A protein surface that mixes charged side chains, exposed backbone and oily patches poses a chemical problem: a binder must cover the nonpolar parts while replacing the water it strips from the polar ones. The surface here belongs to a putative metallo-hydrolase from Clostridium sp., and the binder is a nanobody. All structures and binding outcomes below come from computation, and none has been tested by experiment.

Target sequence: MKFIEQRKMAFGKMKRADHFLKEGDEFIFSGKKVEIIETPGHSRGSLSYYVDGLLFSGDVLFQNSVGRTDLPGGNMEELLYSIKEKLMKLPGETRVFPGHGPETTLAMEKAFNGYLR

Starting nanobody: QVQLVESGGGSVQAGGSLRLSCAASGNLSSFYVMGWFRQGPGKEREGVASIRISDGRTYYTDSVKGRFTISQDNAKNTIYLQMNSLKPEDTAMYFCAGISASSARYYGGGELDYWGRGTQVTVSS

Computed backbone of the complex, before any changes:
Amino acid sequence: MKFIEQRKMAFGKMKRADHFLKEGDEFIFSGKKVEIIETPGHSRGSLSYYVDGLLFSGDVLFQNSVGRTDLPGGNMEELLYSIKEKLMKLPGETRVFPGHGPETTLAMEKAFNGYLR
Amino acid sequence: QVQLVESGGGSVQAGGSLRLSCAASGNLSSFYVMGWFRQGPGKEREGVASIRISDGRTYYTDSVKGRFTISQDNAKNTIYLQMNSLKPEDTAMYFCAGISASSARYYGGGELDYWGRGTQVTVSS
């Protein structure tokens, strides 16, 4: 619990500054390499962070749902591409921690999420 | 290769119940997730329910929540789907499927690579 909540808080602060970060950038957080994945579709600048088998998906991927795309900068085709062609290339057992709501895994969402089938 | 064999299908009137079983030829612990899919006439295959084998966490599609229950019995290497309050729209071929624990670790892995032959469920009004 504390480890996951600390990571959510830290990545939340980084998201406010993430217009300076891009896909391919890496950094070290608590001794672990963090990969940055550009995942636009909810917003043009949406990023997801992968570290140590954990994916912090912000407002991109949720349990049995996906991010809303009806605001300026939103695009459902782009969002689905980000999820299907980028996030789903990670290991299926990757645990997903959305910006809000319950955790899930990529394998569960690939198999059962109605927005992704 | 572990094989999955479904049983328990049949015909029942609306409002009735059926229990499907899916027996694995090996330990359930070799799976990351097992679950049930169904395909009605002229429809695409859809997920119904799944269970993460390591901790028993379940998922249900909205149309079956409150009516269907997935469970596992590790001693018998079997998962079950208890289907209550059946409706004609539940008529479908039901398939047991699984994601192996080993494949779930790979990039792009976690595919539903294990499938049973299916068992028919027919619900008449």

Residues are numbered sequentially along each chain, without an antibody numbering scheme. The site centers on the target's Lys89 to Glu93 stretch and a helix running from Ala107 to Phe112, with Gln63 and Asn64 alongside. Each step makes one swap in the parent, the best nanobody so far, and is judged against it.

We begin with Y107T in CDR3, where the binder's tyrosine rests on the target's Leu90 and Pro91. Affinity is expected to stay about level, and the parent stands. Threonine only grazes those residues and Lys89, which suggests that the ring contributes little.

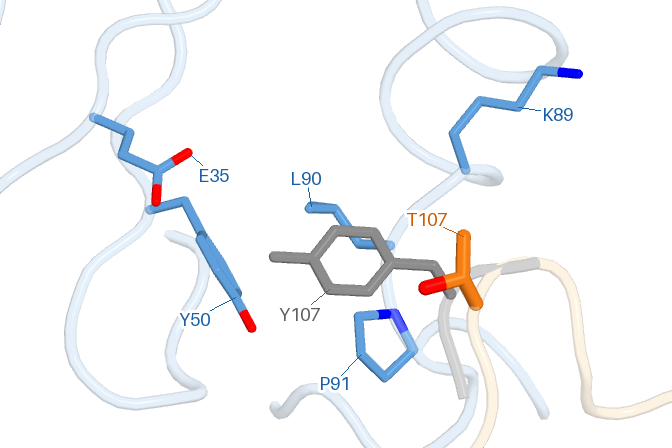
Y107T near the target's Lys89, Leu90 and Pro91, with the old side chain gray, the new one orange and target residues blue. These views use one predicted model apiece and draw its polar contacts as dashes; the text goes by what most predictions agree on, which may be fewer bonds.

Y107D replaces the same ring over Leu90 and Pro91 with a carboxylate. This variant is expected to be a weaker binder and is dropped. It cannot be placed reliably on the target. Since neutral threonine is tolerated, the likely trouble is a negative charge beside nonpolar residues.

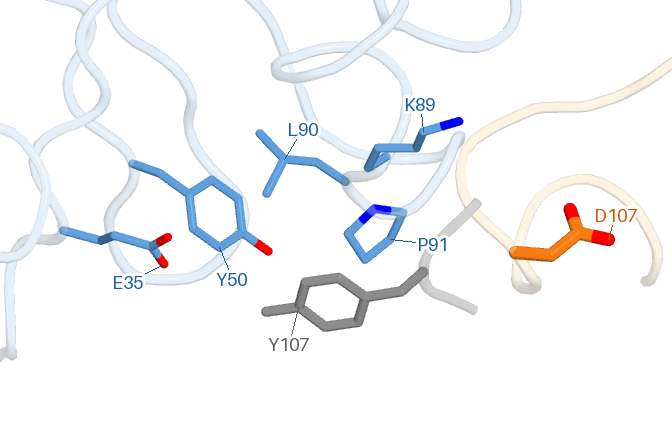
Y107D with the target's Glu35, Tyr50, Lys89, Leu90 and Pro91.

Next door, Y106N changes a tyrosine that just brushes the target's Leu90, Pro91 and Gly92. The swap is expected to enhance affinity, so it enters the parent. Asn106 makes a backbone-to-backbone hydrogen bond with Gly92, and the binder's Tyr59 now touches the target's Met108. Asparagine may help by letting the loop settle into a better shape.

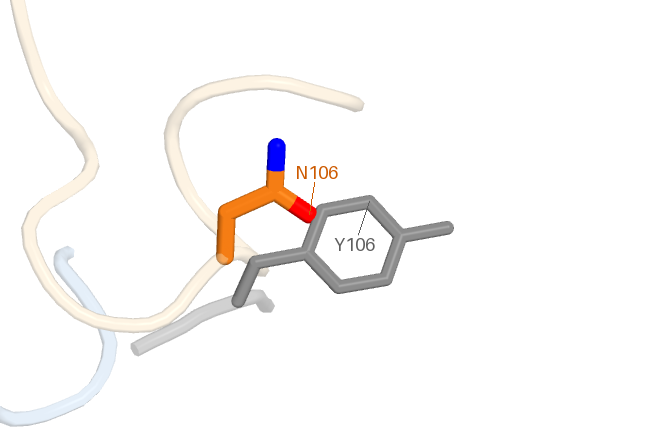
Y106N, with no target residue close enough to be drawn.

G110W puts a large indole in CDR3, where glycine lightly contacts the target's Ala107 and Lys110. A much weaker binder is expected, and glycine stays. No dependable binding arrangement emerges, probably because tryptophan lacks room or the loop needs glycine's backbone freedom.

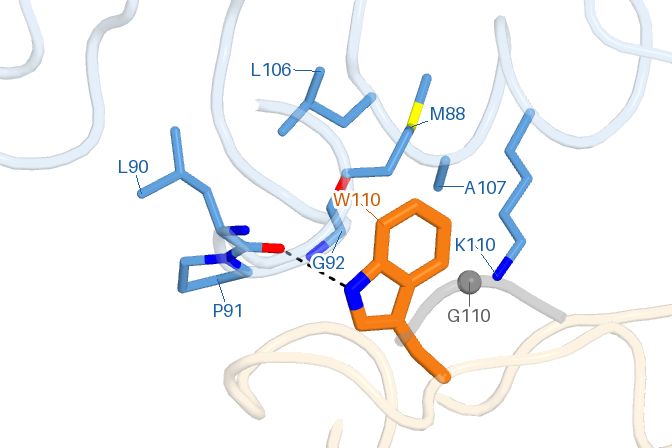
G110W among target residues including Leu90, Ala107 and Lys110.

In R105V, the outgoing CDR3 arginine lies against the target's Glu93. This is expected to reduce affinity and is not kept. Valine still touches Glu93, but the binder's Tyr59 loses Met108. A positive charge plausibly suits this acidic neighbor, even without a salt bridge.

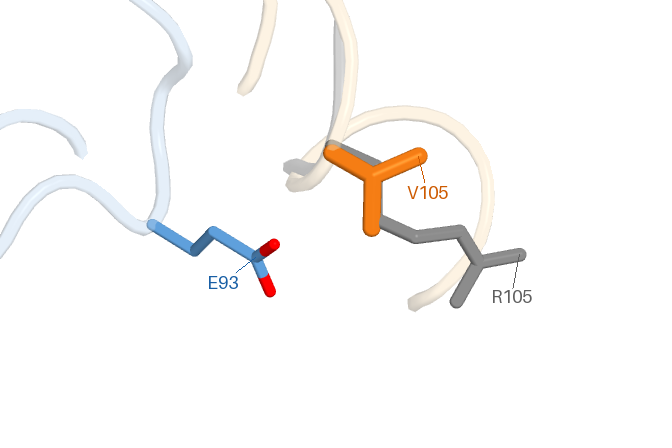
R105V beside the target's Glu93.

Over in CDR2, Y59H alters a tyrosine that hydrogen-bonds to the target's Asn64 and packs against Asn64, Met108 and Phe112. Little change in affinity is expected, so the parent keeps tyrosine. Histidine bonds to Gln63 instead and leans on Gln63 and Met108, while the backbone of the binder's Arg45 gains a hydrogen bond to the target's Arg117. The gains and losses seem to cancel.

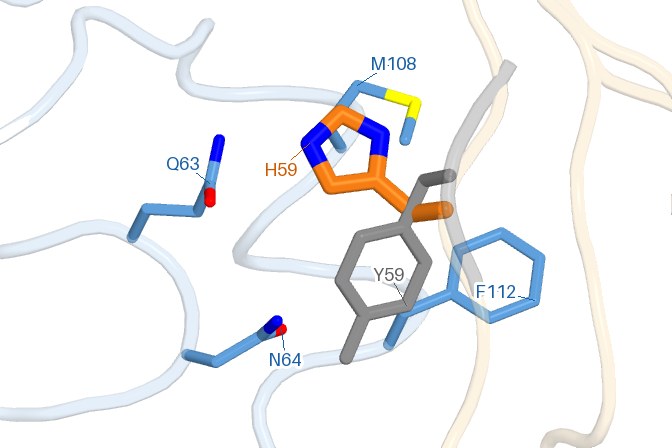
Y59H with the target's Gln63, Asn64, Met108 and Phe112.

S50D, also in CDR2, changes a serine nestled against the target's Phe112. The swap is expected to reduce affinity sharply and is discarded. The complex no longer has a well-defined pose. Burying a carboxylate against a phenyl ring would remove its water and offer no counter-charge, a likely cause.

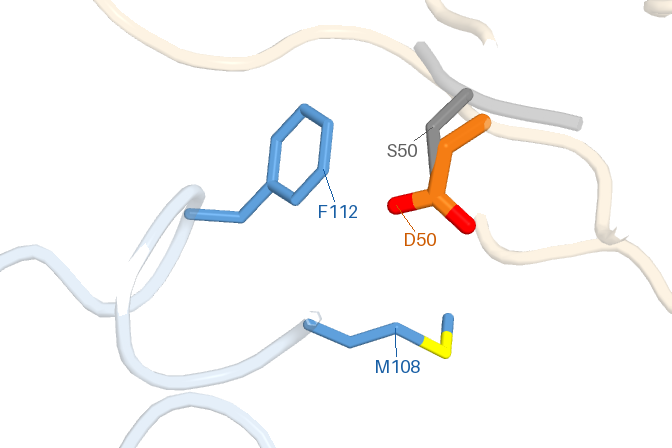
S50D near the target's Met108 and Phe112.

Y32F removes the hydroxyl from a CDR1 tyrosine that hydrogen-bonds to the target's Thr105 and contacts Glu93 and Ala107. The result is expected to be a stronger binder and becomes the parent. Phenylalanine packs against Glu93, Thr105 and Ala107, so the ring apparently matters more than the bond. Elsewhere, the binder's Arg52 forms a salt bridge with the target's Glu103 while nearing the like-charged Arg95. The binder's Arg57 also packs on Glu103, and Tyr59 slips off Met108.

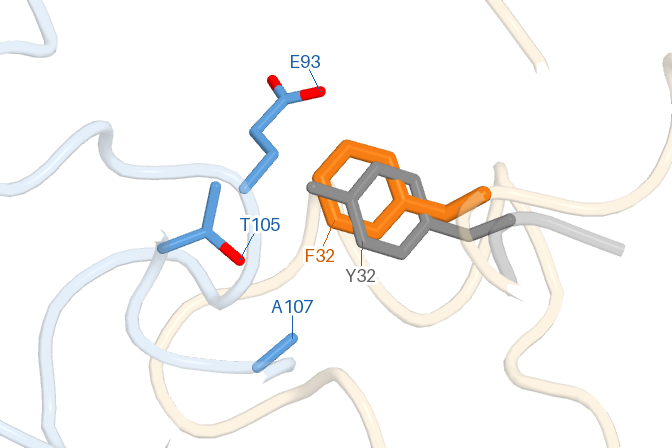
Y32F with the target's Glu93, Thr105 and Ala107.

Y59M returns to CDR2, where tyrosine now touches the target's Gln63 and Asn64 and hydrogen-bonds to the latter. Methionine is expected to enhance affinity and is carried forward. It gives up that bond but spreads across Gln63, Asn64, Met108, Glu109 and Phe112. A flexible nonpolar chain probably follows this surface better than either ring.

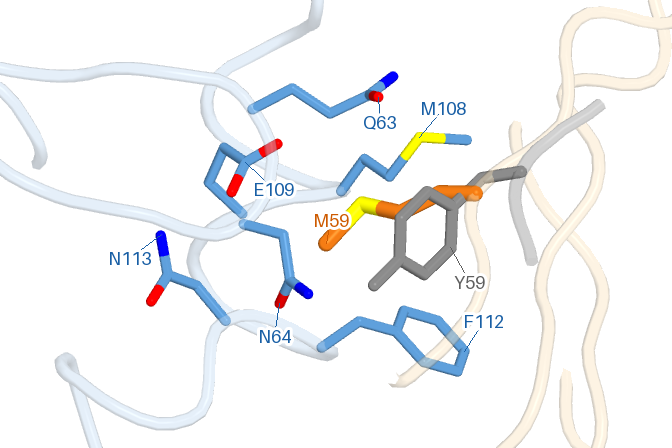
Y59M with target residues including Gln63, Asn64, Met108, Glu109 and Phe112.

R52K shortens a CDR2 side chain that pairs with the target's Glu103, rests on Thr105 and sits close to Arg95. A stronger binder is expected, and lysine joins the parent. It remains on Thr105 and near Arg95 but loses the salt bridge, while the backbone of the binder's Arg45 bonds to the target's Arg117. These contacts do not readily explain the gain.

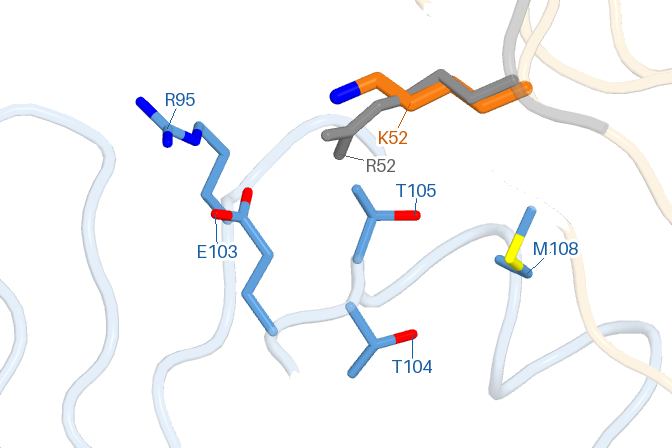
R52K with target residues including Arg95, Glu103 and Thr105.

G108I adds a branched side chain to a CDR3 glycine whose backbone hydrogen-bonds to the main chain of the target's Lys89 and Leu90, and to Lys110. Affinity is expected to fall steeply, so the swap is rejected. Isoleucine holds no lasting contact with the target. Its bulk likely keeps the two backbones apart.

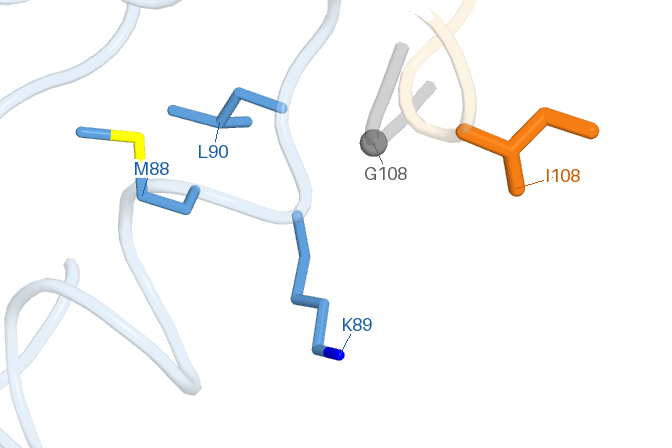
G108I beside the target's Met88, Lys89 and Leu90.

A104Q lengthens a CDR3 alanine that pairs, backbone to backbone, with the target's Gly92 and Glu93. This design is expected to be a far weaker binder, and alanine remains. Glutamine keeps those bonds and adds packing on both residues. Further along, the binder's Gly109 gains a bond to the target's Lys110, but Gly108 loses its bond to Leu90, and the binder's Lys52 leaves the target's Arg95. The larger side chain may displace the loop, though the contacts hardly account for so large a loss.

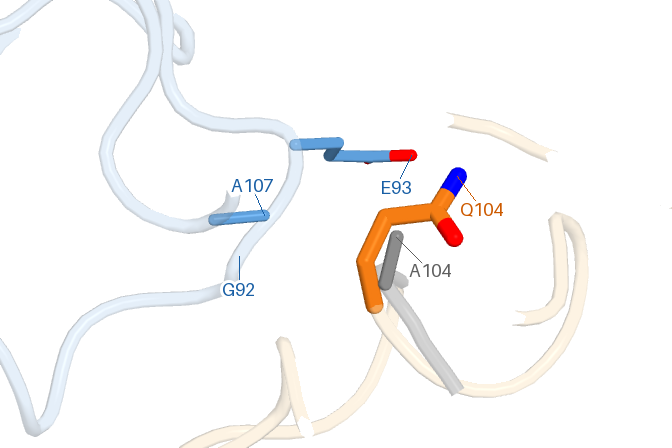
A104Q with the target's Gly92, Glu93 and Ala107.

M59Y restores tyrosine where methionine spans the target's Gln63, Asn64, Met108, Glu109 and Phe112. The reversal is expected to reduce affinity, leaving methionine in place. Tyrosine regains its hydrogen bond to Asn64 but packs only against Asn64 and Phe112. The backbone of the binder's Tyr60 lets go of Asn64, while that of Gly109 bonds to the target's Lys110. Broad coverage again appears more valuable than the hydroxyl.

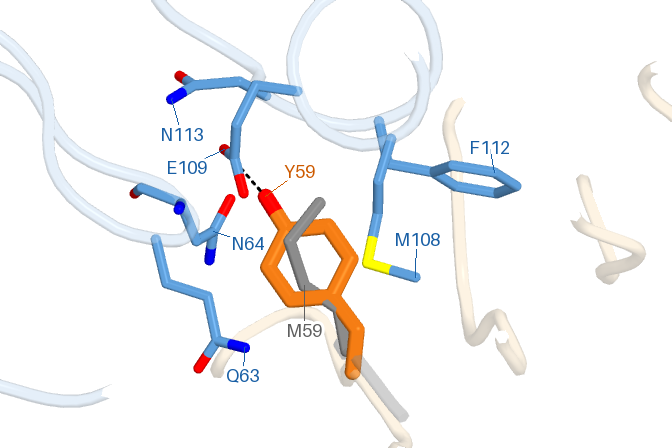
M59Y with target residues including Asn64, Met108 and Phe112.

G108S revisits the glycine bonded to the target's Lys89, Leu90 and Lys110. It is expected to leave affinity essentially unchanged, and the parent keeps glycine. Serine preserves those backbone bonds, although the binder's Arg45 loses the target's Arg117. Taken with isoleucine, this suggests room for only a small side chain.

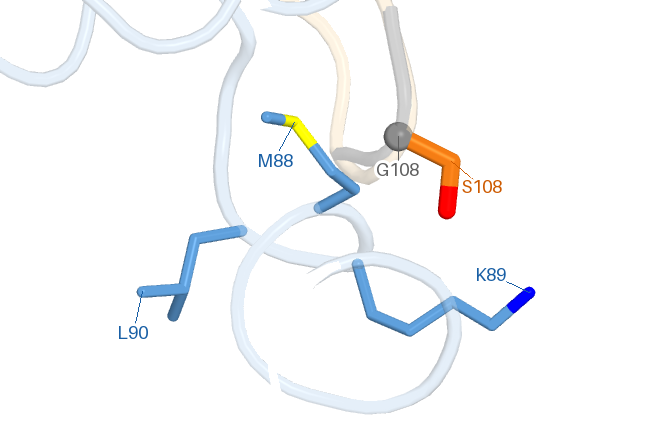
G108S beside the target's Met88, Lys89 and Leu90.

In CDR1, V33H replaces a valine that packs against the target's Met108. The variant is expected to be a weaker binder and is set aside. Histidine still touches Met108 and adds a hydrogen bond to Thr105, which perhaps fails to repay the cost of burying a larger, polar ring.

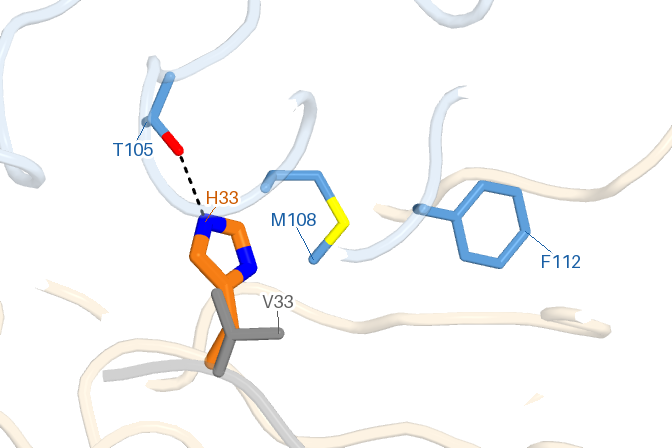
V33H with the target's Thr105, Met108 and Phe112.

The best design overall carries Y32F, R52K, Y59M and Y106N. Its interface is predicted with confidence, and it is expected to be a much stronger binder than the starting nanobody.

Final sequence: QVQLVESGGGSVQAGGSLRLSCAASGNLSSFFVMGWFRQGPGKEREGVASIKISDGRTMYTDSVKGRFTISQDNAKNTIYLQMNSLKPEDTAMYFCAGISASSARNYGGGELDYWGRGTQVTVSS

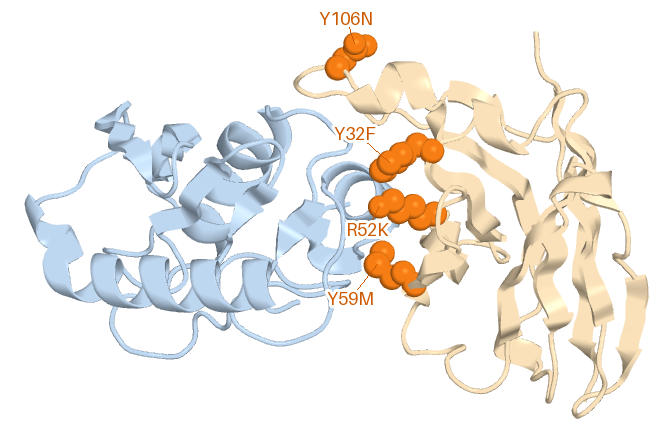
The final complex, with the target pale blue, the binder pale orange and the side chains that differ from the start as orange spheres.

The predictions favor a binder that lays CDR3 backbone along the target's Lys89 to Glu93. That calls for alanine at binder position 104, asparagine at 106, glycine or serine at 108 and glycine at 110, while 107 accepts tyrosine or threonine. Around the target's Ala107, Met108 and Phe112, they favor uncharged packing from the binder's Phe32, Val33, Ser50 and Met59, supported by the untested Phe37, Ile99 and Leu112.

Among charged binder residues, arginine is preferred to valine at 105, and lysine to arginine at 52. The binder's Arg57 and Glu111, also untested, form salt bridges with the target's Glu103 and Lys110. The predictions disfavor aspartate at binder positions 50 and 107, bulk at 104, 108 and 110, and histidine at 33. On this surface, a side-chain hydrogen bond seems a poor trade for close nonpolar fit.